# Mutating a nanobody against a PAS domain-containing protein

The target is a PAS domain-containing protein: MAHVELSISEAFTPSPTPTRGQHRAGFLGAEGGAEVDGFDRWADTVATAAEPCLLITRDSTIAAVSPAGCQLLGFGTPIAVFGQPLLDTLRLLDFTAARGELTEQDVEKIPPLLAVSSQRLARGLLRVEGSGPNGADTTVDAIATPILGPDGAVVGSLTFFSPV

The starting nanobody, numbered sequentially along its chain: EVQLVESGGGLVQAGGSLRLFCAASGFLSDFSITAWLRQAPGKRREWVAMIDDDGTTNYADSVKDRFTISRDNAKNTVSLQMNSLKPEDTAIYFCAAFPSDGVFSLGRFSHWGQGTQVTVSS

Backbone model:
């Protein structure tokens, strides 16, 4: 049933040298370079990825989503969801016939959030309201990994999605 | 080469309004996304508002419902209407653009203006 052999690192290879033109001069002046560069490289990788994937910050805001992720999850375009709270954008249902809302306890355990809070890989099924063809609900298998900053603290999570 | 030039910055009282303009020297339609960012003294540059070529807008929570981004491809301008200004809106404001043939990421704006100072006095 579950395919547990797919590694997130095998599905993503960050670009080894991001292009930095003249547009970077003012942007970098206010922040420490290492942590910003690492997270920005993940955001660039997600934005260009062929696979459905999502990057969130530790405060649970959307930092990047791939075009395939937008399609699978019903997000519209990446600009429409960028910087928005994940839970304001991702419409989740429980797996009952009543199609109820997830409890607050269950929401805290969805893979992208659990990966941040536990600092460990998290996997689970999600039922997404109205994201499928003709407005049908879609079930996805989500695998999330925490993204660590240079000090070892979690700065966000990266989640891959597969339709079930 | 397209160049972006901001104007309209200045000093304004809290509660007041100001409109920023960003003029492009080439075709603004070559850019799928245009944005305003700002940098307050001692803080990192932050995103303020974005608009794409379909008119979809997105705003940072701190400015939502107070600021309005507009884009006029015929005039090659992007503007930012800022209402109900607060002292914490004091910053250098930058216009930025992202090319039509790229995939959007916050760190990949290809063109930047030089910035215009906005100062909100209490």
């Amino acid at each position: 049933m579950a395919h547990v052999e797919l590694s997130i690192s095998e599905a993503f290879t960050p670009s080894p040298t991001p292009t930095r033109g003249q547009h970077r001069a003012g942007f970098l002046g206010a922040e420490g370079g290492a942590e910003v560069d690492g997270f920005d490289r993940w955001a660039d990788t997600v934005a260009t990825a062929a696979e459905p994937c999502l990057l969130i910050t530790r405060d649970s805001t959307i930092a990047a989503v791939s075009p395939a992720g937008c399609q699978l999850l019903g997000f519209g375009t990446p600009i429409a969801v960028f910087g928005q709270p994940l839970l304001d954008t991702l419409r989740l249902l429980d797996f009952t016939a009543a199609r109820g809302e997830l409890t607050e306890q269950d929401v805290e355990k969805i893979p992208p959030l659990l990966a941040v809070s536990s600092q460990r890989l998290a996997r689970g099924l999600l039922r997404v309201e109205g994201s499928g063809p003709n407005g049908a609900d879609t079930t996805v298998d989500a695998i999330a990994t925490p993204i660590l900053g240079p000090d070892g603290a979690v700065v966000g999570s990266l989640t891959f999605f597969s339709p079930v | 080469e397209v160049q972006l030039v901001e104007s309209g910055g200045g000093l304004v009282q809290a509660g007041g309004s100001l409109r920023l303009f960003c003029a492009a020297s080439g075709f603004l339609s070559d850019f799928s996304i245009t944005a305003w960012l700002r940098q307050a003294p001692g803080k990192r540059r932050e995103w303020v508002a974005m608009i794409d070529d379909d008119g979809t807008t997105n705003y940072a929570d701190s400015v939502k419902d107070r600021f309005t981004i507009s884009r006029d491809n015929a005039k090659n301008t992007v503007s930012l209407q800022m209402n109900s200004l607060k002292p914490e809106d004091t910053a250098i404001y930058f216009c930025a653009a992202f090319p039509s043939d790229g995939v959007f990421s916050l760190g990949r704006f290809s063109h930047w203006g030089q910035g215009t100072q906005v100062t909100v006095s209490s």

All structures here are modelled, and every effect on binding is a prediction rather than a measurement.

## The far end of CDR3

The first candidate makes R108T and F109W in the binder's CDR3, where neither Arg108 nor Phe109 holds a steady contact with the target. It ranks lower than the starting design, which remains the incumbent, or best design so far. The mutant cannot be placed reliably on the target, so contacts offer no explanation.

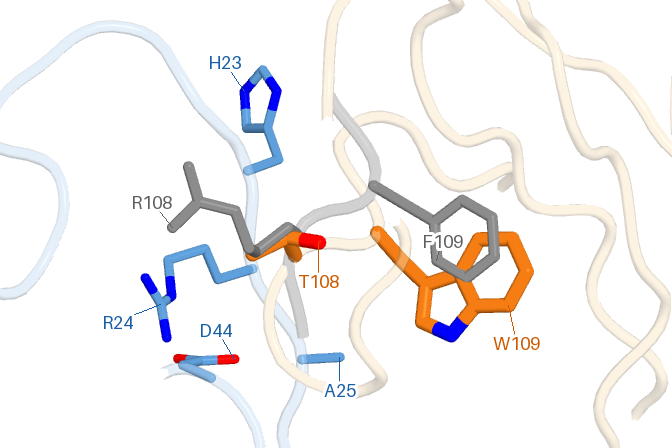
R108T and F109W near target His23, Arg24, Ala25 and Asp44, with old side chains in gray, new ones in orange and target residues in blue. Only one of the repeated predictions is pictured each time, with dashes for its possible hydrogen bonds; the discussion ignores those that don't recur across predictions.

R108N and F109L give the same two noncontacting positions an amide and an aliphatic side chain. This pair is predicted to be damaging, and again no dependable binding geometry emerges. Both candidates remove a positive charge and replace the phenylalanine, so either original residue might support the loop indirectly.

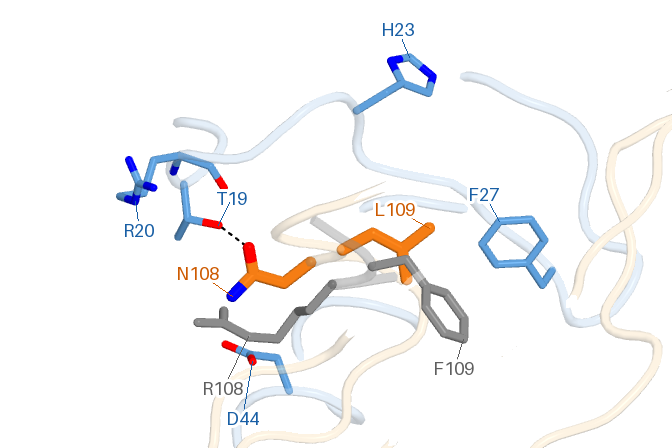
R108N and F109L with target Thr19, Arg20, His23, Phe27 and Asp44.

G107S and S110P alter the flanking residues, which also lack steady target contacts. The mutations are predicted to be tolerated, ranking about level with the incumbent, and are not carried forward. In a shifted pose, binder Ser107 lies against target Asp40 and hydrogen-bonds to target Asp44. The backbone of binder Pro110 hydrogen-bonds to target Arg24, and binder Arg108 gains a salt bridge with Asp44. Extra contacts need not bring a net gain, perhaps because burying polar groups and reshaping a loop have costs.

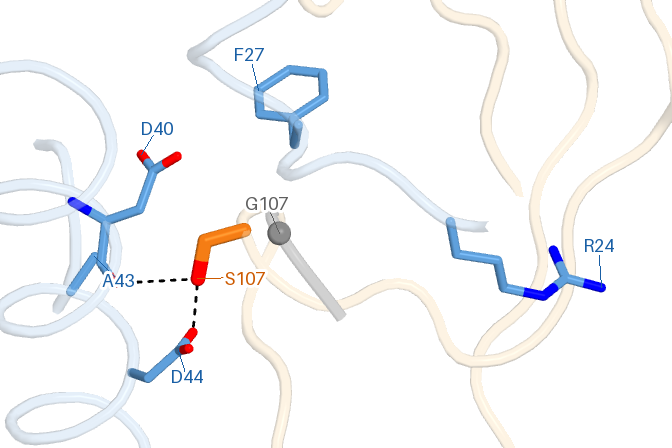
G107S among target Arg24, Phe27, Asp40, Ala43 and Asp44.

## CDR2 at target Ile79, CDR3 at target Asp44

The next candidate combines D52R and V103M. Binder Asp52, in CDR2, rests against target Ile79, while Val103 in CDR3 grazes target Ala47 and Thr48. The pair is predicted to weaken binding, and its placement is uncertain. A long, charged arginine may fit poorly beside Ile79, although the methionine could equally be responsible.

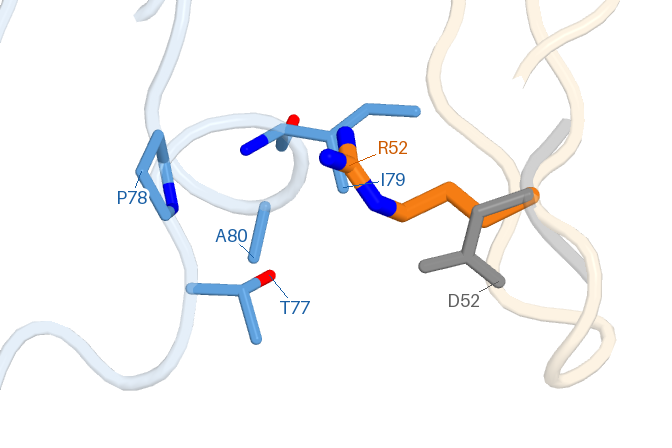
D52R laid onto the incumbent's pose, beside target Thr77, Pro78, Ile79 and Ala80.

D52Y replaces that same neighbour of target Ile79, this time alongside F109M and S110G at positions with no steady contact. The candidate ranks lower and yields no trustworthy complex. Tyrosine might crowd Ile79, or the other mutations might loosen CDR3.

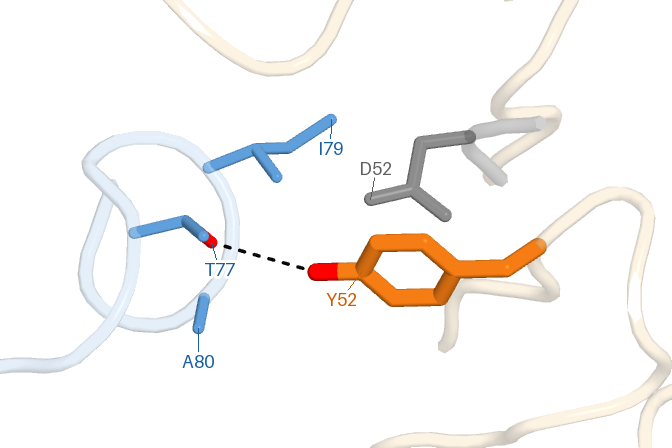
D52Y beside target Thr77, Ile79 and Ala80.

G107Y, F109R and S110Y put large side chains at three CDR3 positions that have no consistent partner on the target. The combination is predicted to be damaging. Without a reliable pose, crowding is only a guess. Every candidate that replaces Phe109 has ranked lower, though always with other mutations present.

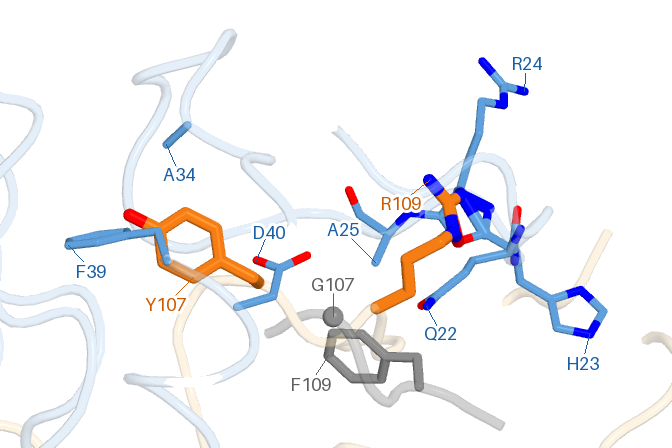
G107Y and F109R near target residues including His23, Arg24, Phe39 and Asp40.

With S105R and G107R, arginines replace binder Ser105, which hydrogen-bonds to target Asp44, and the noncontacting Gly107. The result ranks below the incumbent, and its binding mode is unresolved. Positive charge looks attractive beside an acidic helix, but arginine probably cannot reproduce the close approach of a small hydroxyl.

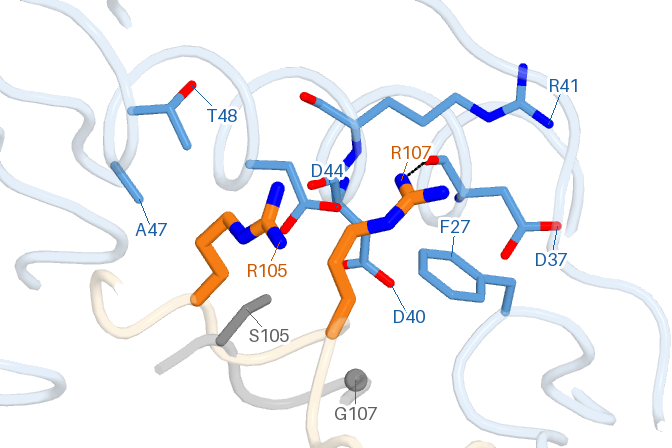
G107R and S105R near target residues including Asp37, Asp40, Arg41 and Asp44.

## CDR1 and the loop facing the Asp44 helix

S29L, D53S and G107S change one residue in each CDR, none of them in steady contact with the target. This candidate ranks higher and becomes the incumbent, carrying all three mutations forward. The pose shifts, binder Ser107 hydrogen-bonds to target Asp44, and binder Phe104 gains contact with target Ile79. Leu29 and Ser53 find no lasting partners. A second hydroxyl for the Asp44 carboxylate is a plausible benefit, but G107S gave no net gain when paired with S110P, so it cannot take the credit alone.

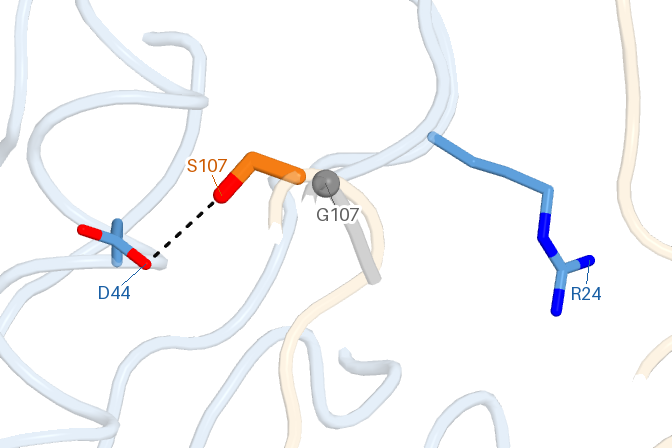
G107S with target Arg24 and Asp44.

On that background come D30E, S32G and V103G. The two CDR1 residues have no steady contacts, whereas binder Val103 now sits against target Ala47 and Thr48. The set is predicted to be advantageous and becomes the new incumbent. Gly103 only brushes target Ala47 and Pro67, and Glu30 and Gly32 remain unengaged. As the pose adjusts, binder Ser105 meets target Ala43 and binder Trp112 meets target Phe27, while binder Lys64 loses a hydrogen bond to target Gln84. Removing the valine side chain may let CDR3 settle against the helix, though the CDR1 mutations could also contribute.

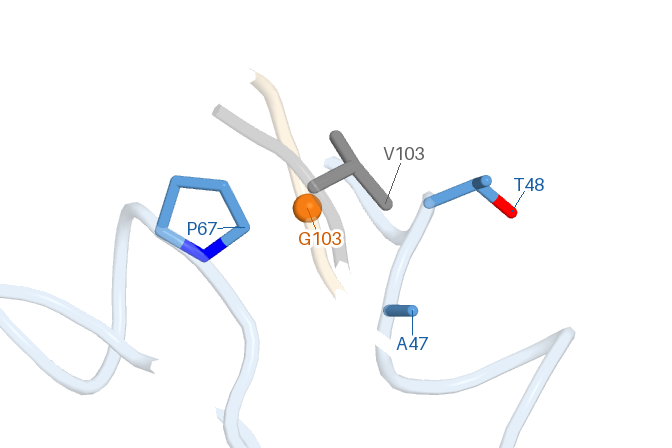
V103G beside target Ala47, Thr48 and Pro67.

I33M and S105F both alter contact residues: binder Ile33 touches target Ile79, and Ser105 touches target Ala43 while hydrogen-bonding to Asp44. The candidate ranks far lower, with no credible placement on the target. Phenylalanine cannot supply the serine's hydrogen bond and may be too bulky for the site. Exchanging branched isoleucine for flexible methionine may add to the cost.

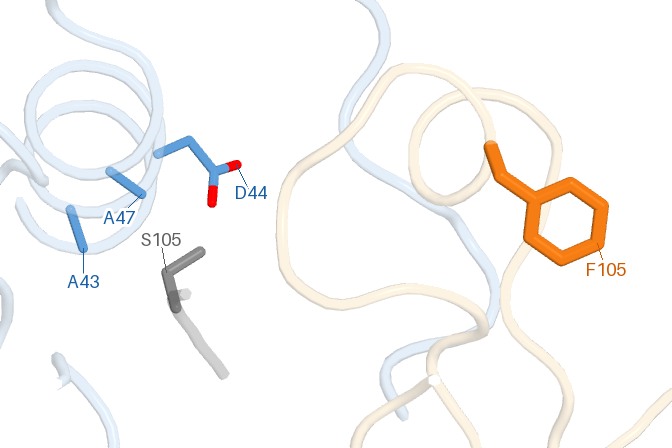
S105F laid onto the incumbent's pose, with target Ala43, Asp44 and Ala47.

## Around the Ile79–Phe82 patch and the neighbouring helix

T34V in CDR1 and T57I in CDR2 replace two threonines that make no steady target contact. Together they are predicted to strengthen binding, and both are kept in a new incumbent. Neither new side chain engages the target, but the pose shifts so that binder Thr56 reaches target Ile79 and binder Trp112 leaves target Phe27. Both mutations preserve beta branching while removing a hydroxyl, so the benefit may come indirectly from packing within the nanobody.

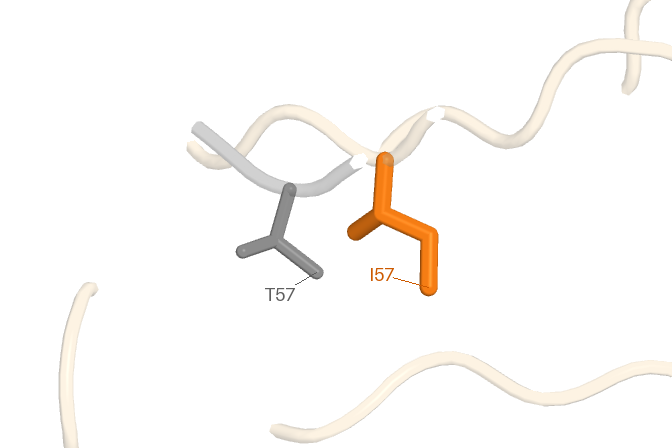
T57I, with no target residue close enough to be drawn.

M50L is next, paired with S105F. Binder Met50 lies against target Ile79 and Phe82, and Ser105 still engages target Ala43 and Asp44. The pair is predicted to be severely damaging, and the complex cannot be modelled with confidence. All three candidates that enlarge Ser105 have ranked lower, suggesting a need for a small hydrogen-bond donor there. The leucine's own effect remains unknown.

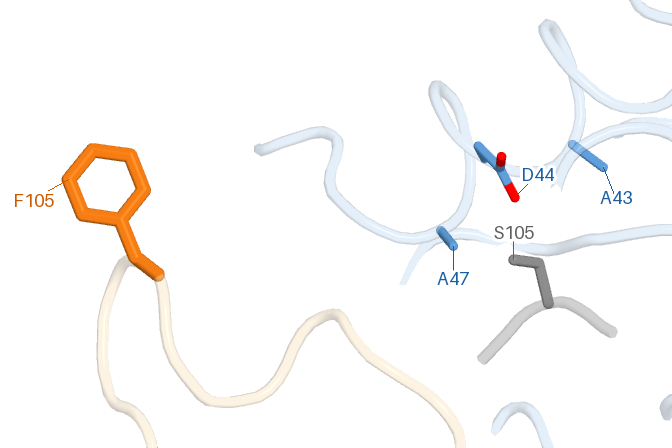
S105F superimposed on the incumbent's pose near target Ala43, Asp44 and Ala47.

D52V and S107Y change the binder's aspartate beside target Ile79 and one of its serines bonded to target Asp44. This candidate ranks far below the incumbent and has no well-defined pose. Valine would seem a natural partner for isoleucine, yet no candidate replacing Asp52 has helped, so the aspartate may have a structural role. Tyrosine keeps a hydroxyl, but probably holds it too far out to substitute for serine.

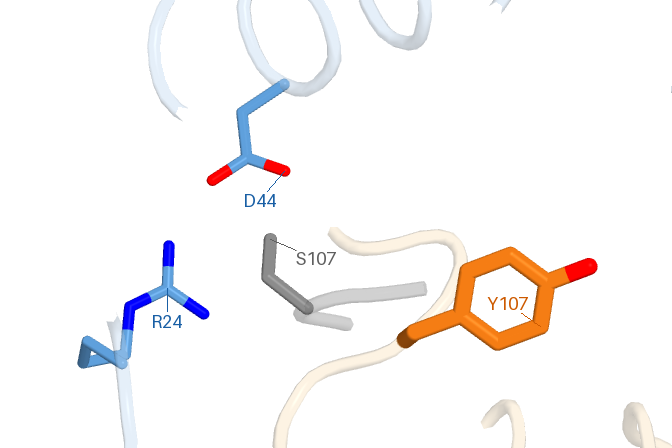
S107Y laid onto the incumbent's pose, with target Arg24 and Asp44.

Another candidate joins S107Y to M50W and T56D. Besides Ser107's bond to target Asp44, this involves binder Met50's contacts with target Ile79 and Phe82, and binder Thr56's with target Ile79 and Ala80. It is predicted to weaken binding greatly, and no new contacts can be assigned reliably. Tryptophan could overfill the hydrophobic patch, aspartate brings charge to a nonpolar surface, and tyrosine is again a suspect.

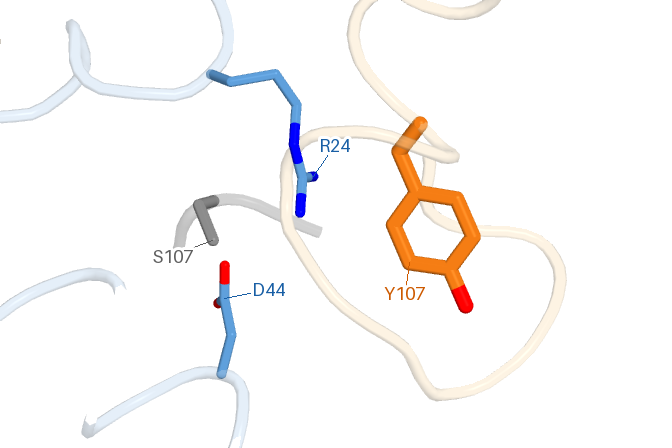
S107Y superimposed on the incumbent's pose beside target Arg24 and Asp44.

Y59N and G102L act at the margins, where binder Tyr59 skims target Gln84 and binder Gly102 lightly touches target Pro67 and Pro78. The candidate ranks far lower and is not kept. Neither new residue holds a steady contact, and the shifted pose separates binder Thr56 from target Ile79. That loss hardly explains so large a drop. Glycine may permit a loop shape that leucine resists, or tyrosine may help support CDR2.

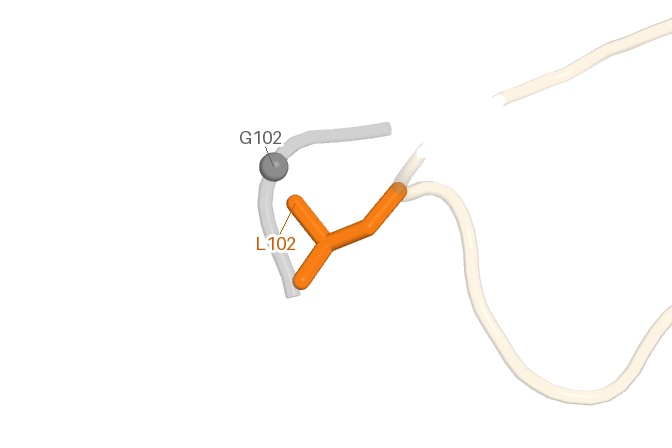
G102L, with no target residue near enough to be shown.

## The interface as a whole

The best design is the incumbent carrying S29L, D30E, S32G, T34V, D53S, T57I, V103G and G107S. It ranks far higher than the start, and its predicted interface is moderately confident.

Its sequence: EVQLVESGGGLVQAGGSLRLFCAASGFLLEFGIVAWLRQAPGKRREWVAMIDSDGTINYADSVKDRFTISRDNAKNTVSLQMNSLKPEDTAIYFCAAFPSDGGFSLSRFSHWGQGTQVTVSS

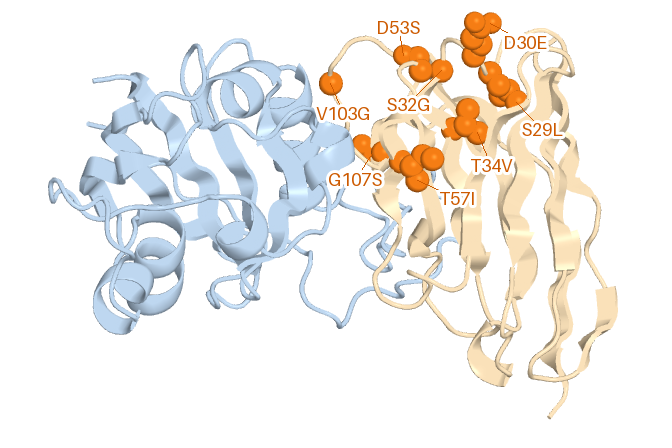
The whole final complex, with the target in pale blue, the binder in pale orange and side chains that differ from the start as orange spheres.

The predictions favor a close, largely hydrophobic fit around target Ile79 and Phe82. Binder Ile33, Asp52 and Thr56 meet Ile79, binder Trp47 and Leu106 meet Phe82, and Met50 and Phe104 span both. Binder Asn58 adds hydrogen bonds to the backbone of both residues and to target Gln84. In the framework, binder Arg44 forms a salt bridge with target Glu10 and rests against target Phe12 and Leu28.

At target Asp44, the predictions favor small hydroxyl side chains at binder positions 105 and 107, with glycines nearby at 102 and 103. Away from the contact surface, they favor nonpolar, beta-branched residues at binder positions 34 and 57 as a pair. They disfavor candidates that put aromatics or arginine at 105 or 107, or that replace binder Met50, Asp52 or Phe109, or Tyr59 and Gly102 together. Because every candidate carries several mutations, each single-position preference remains an inference.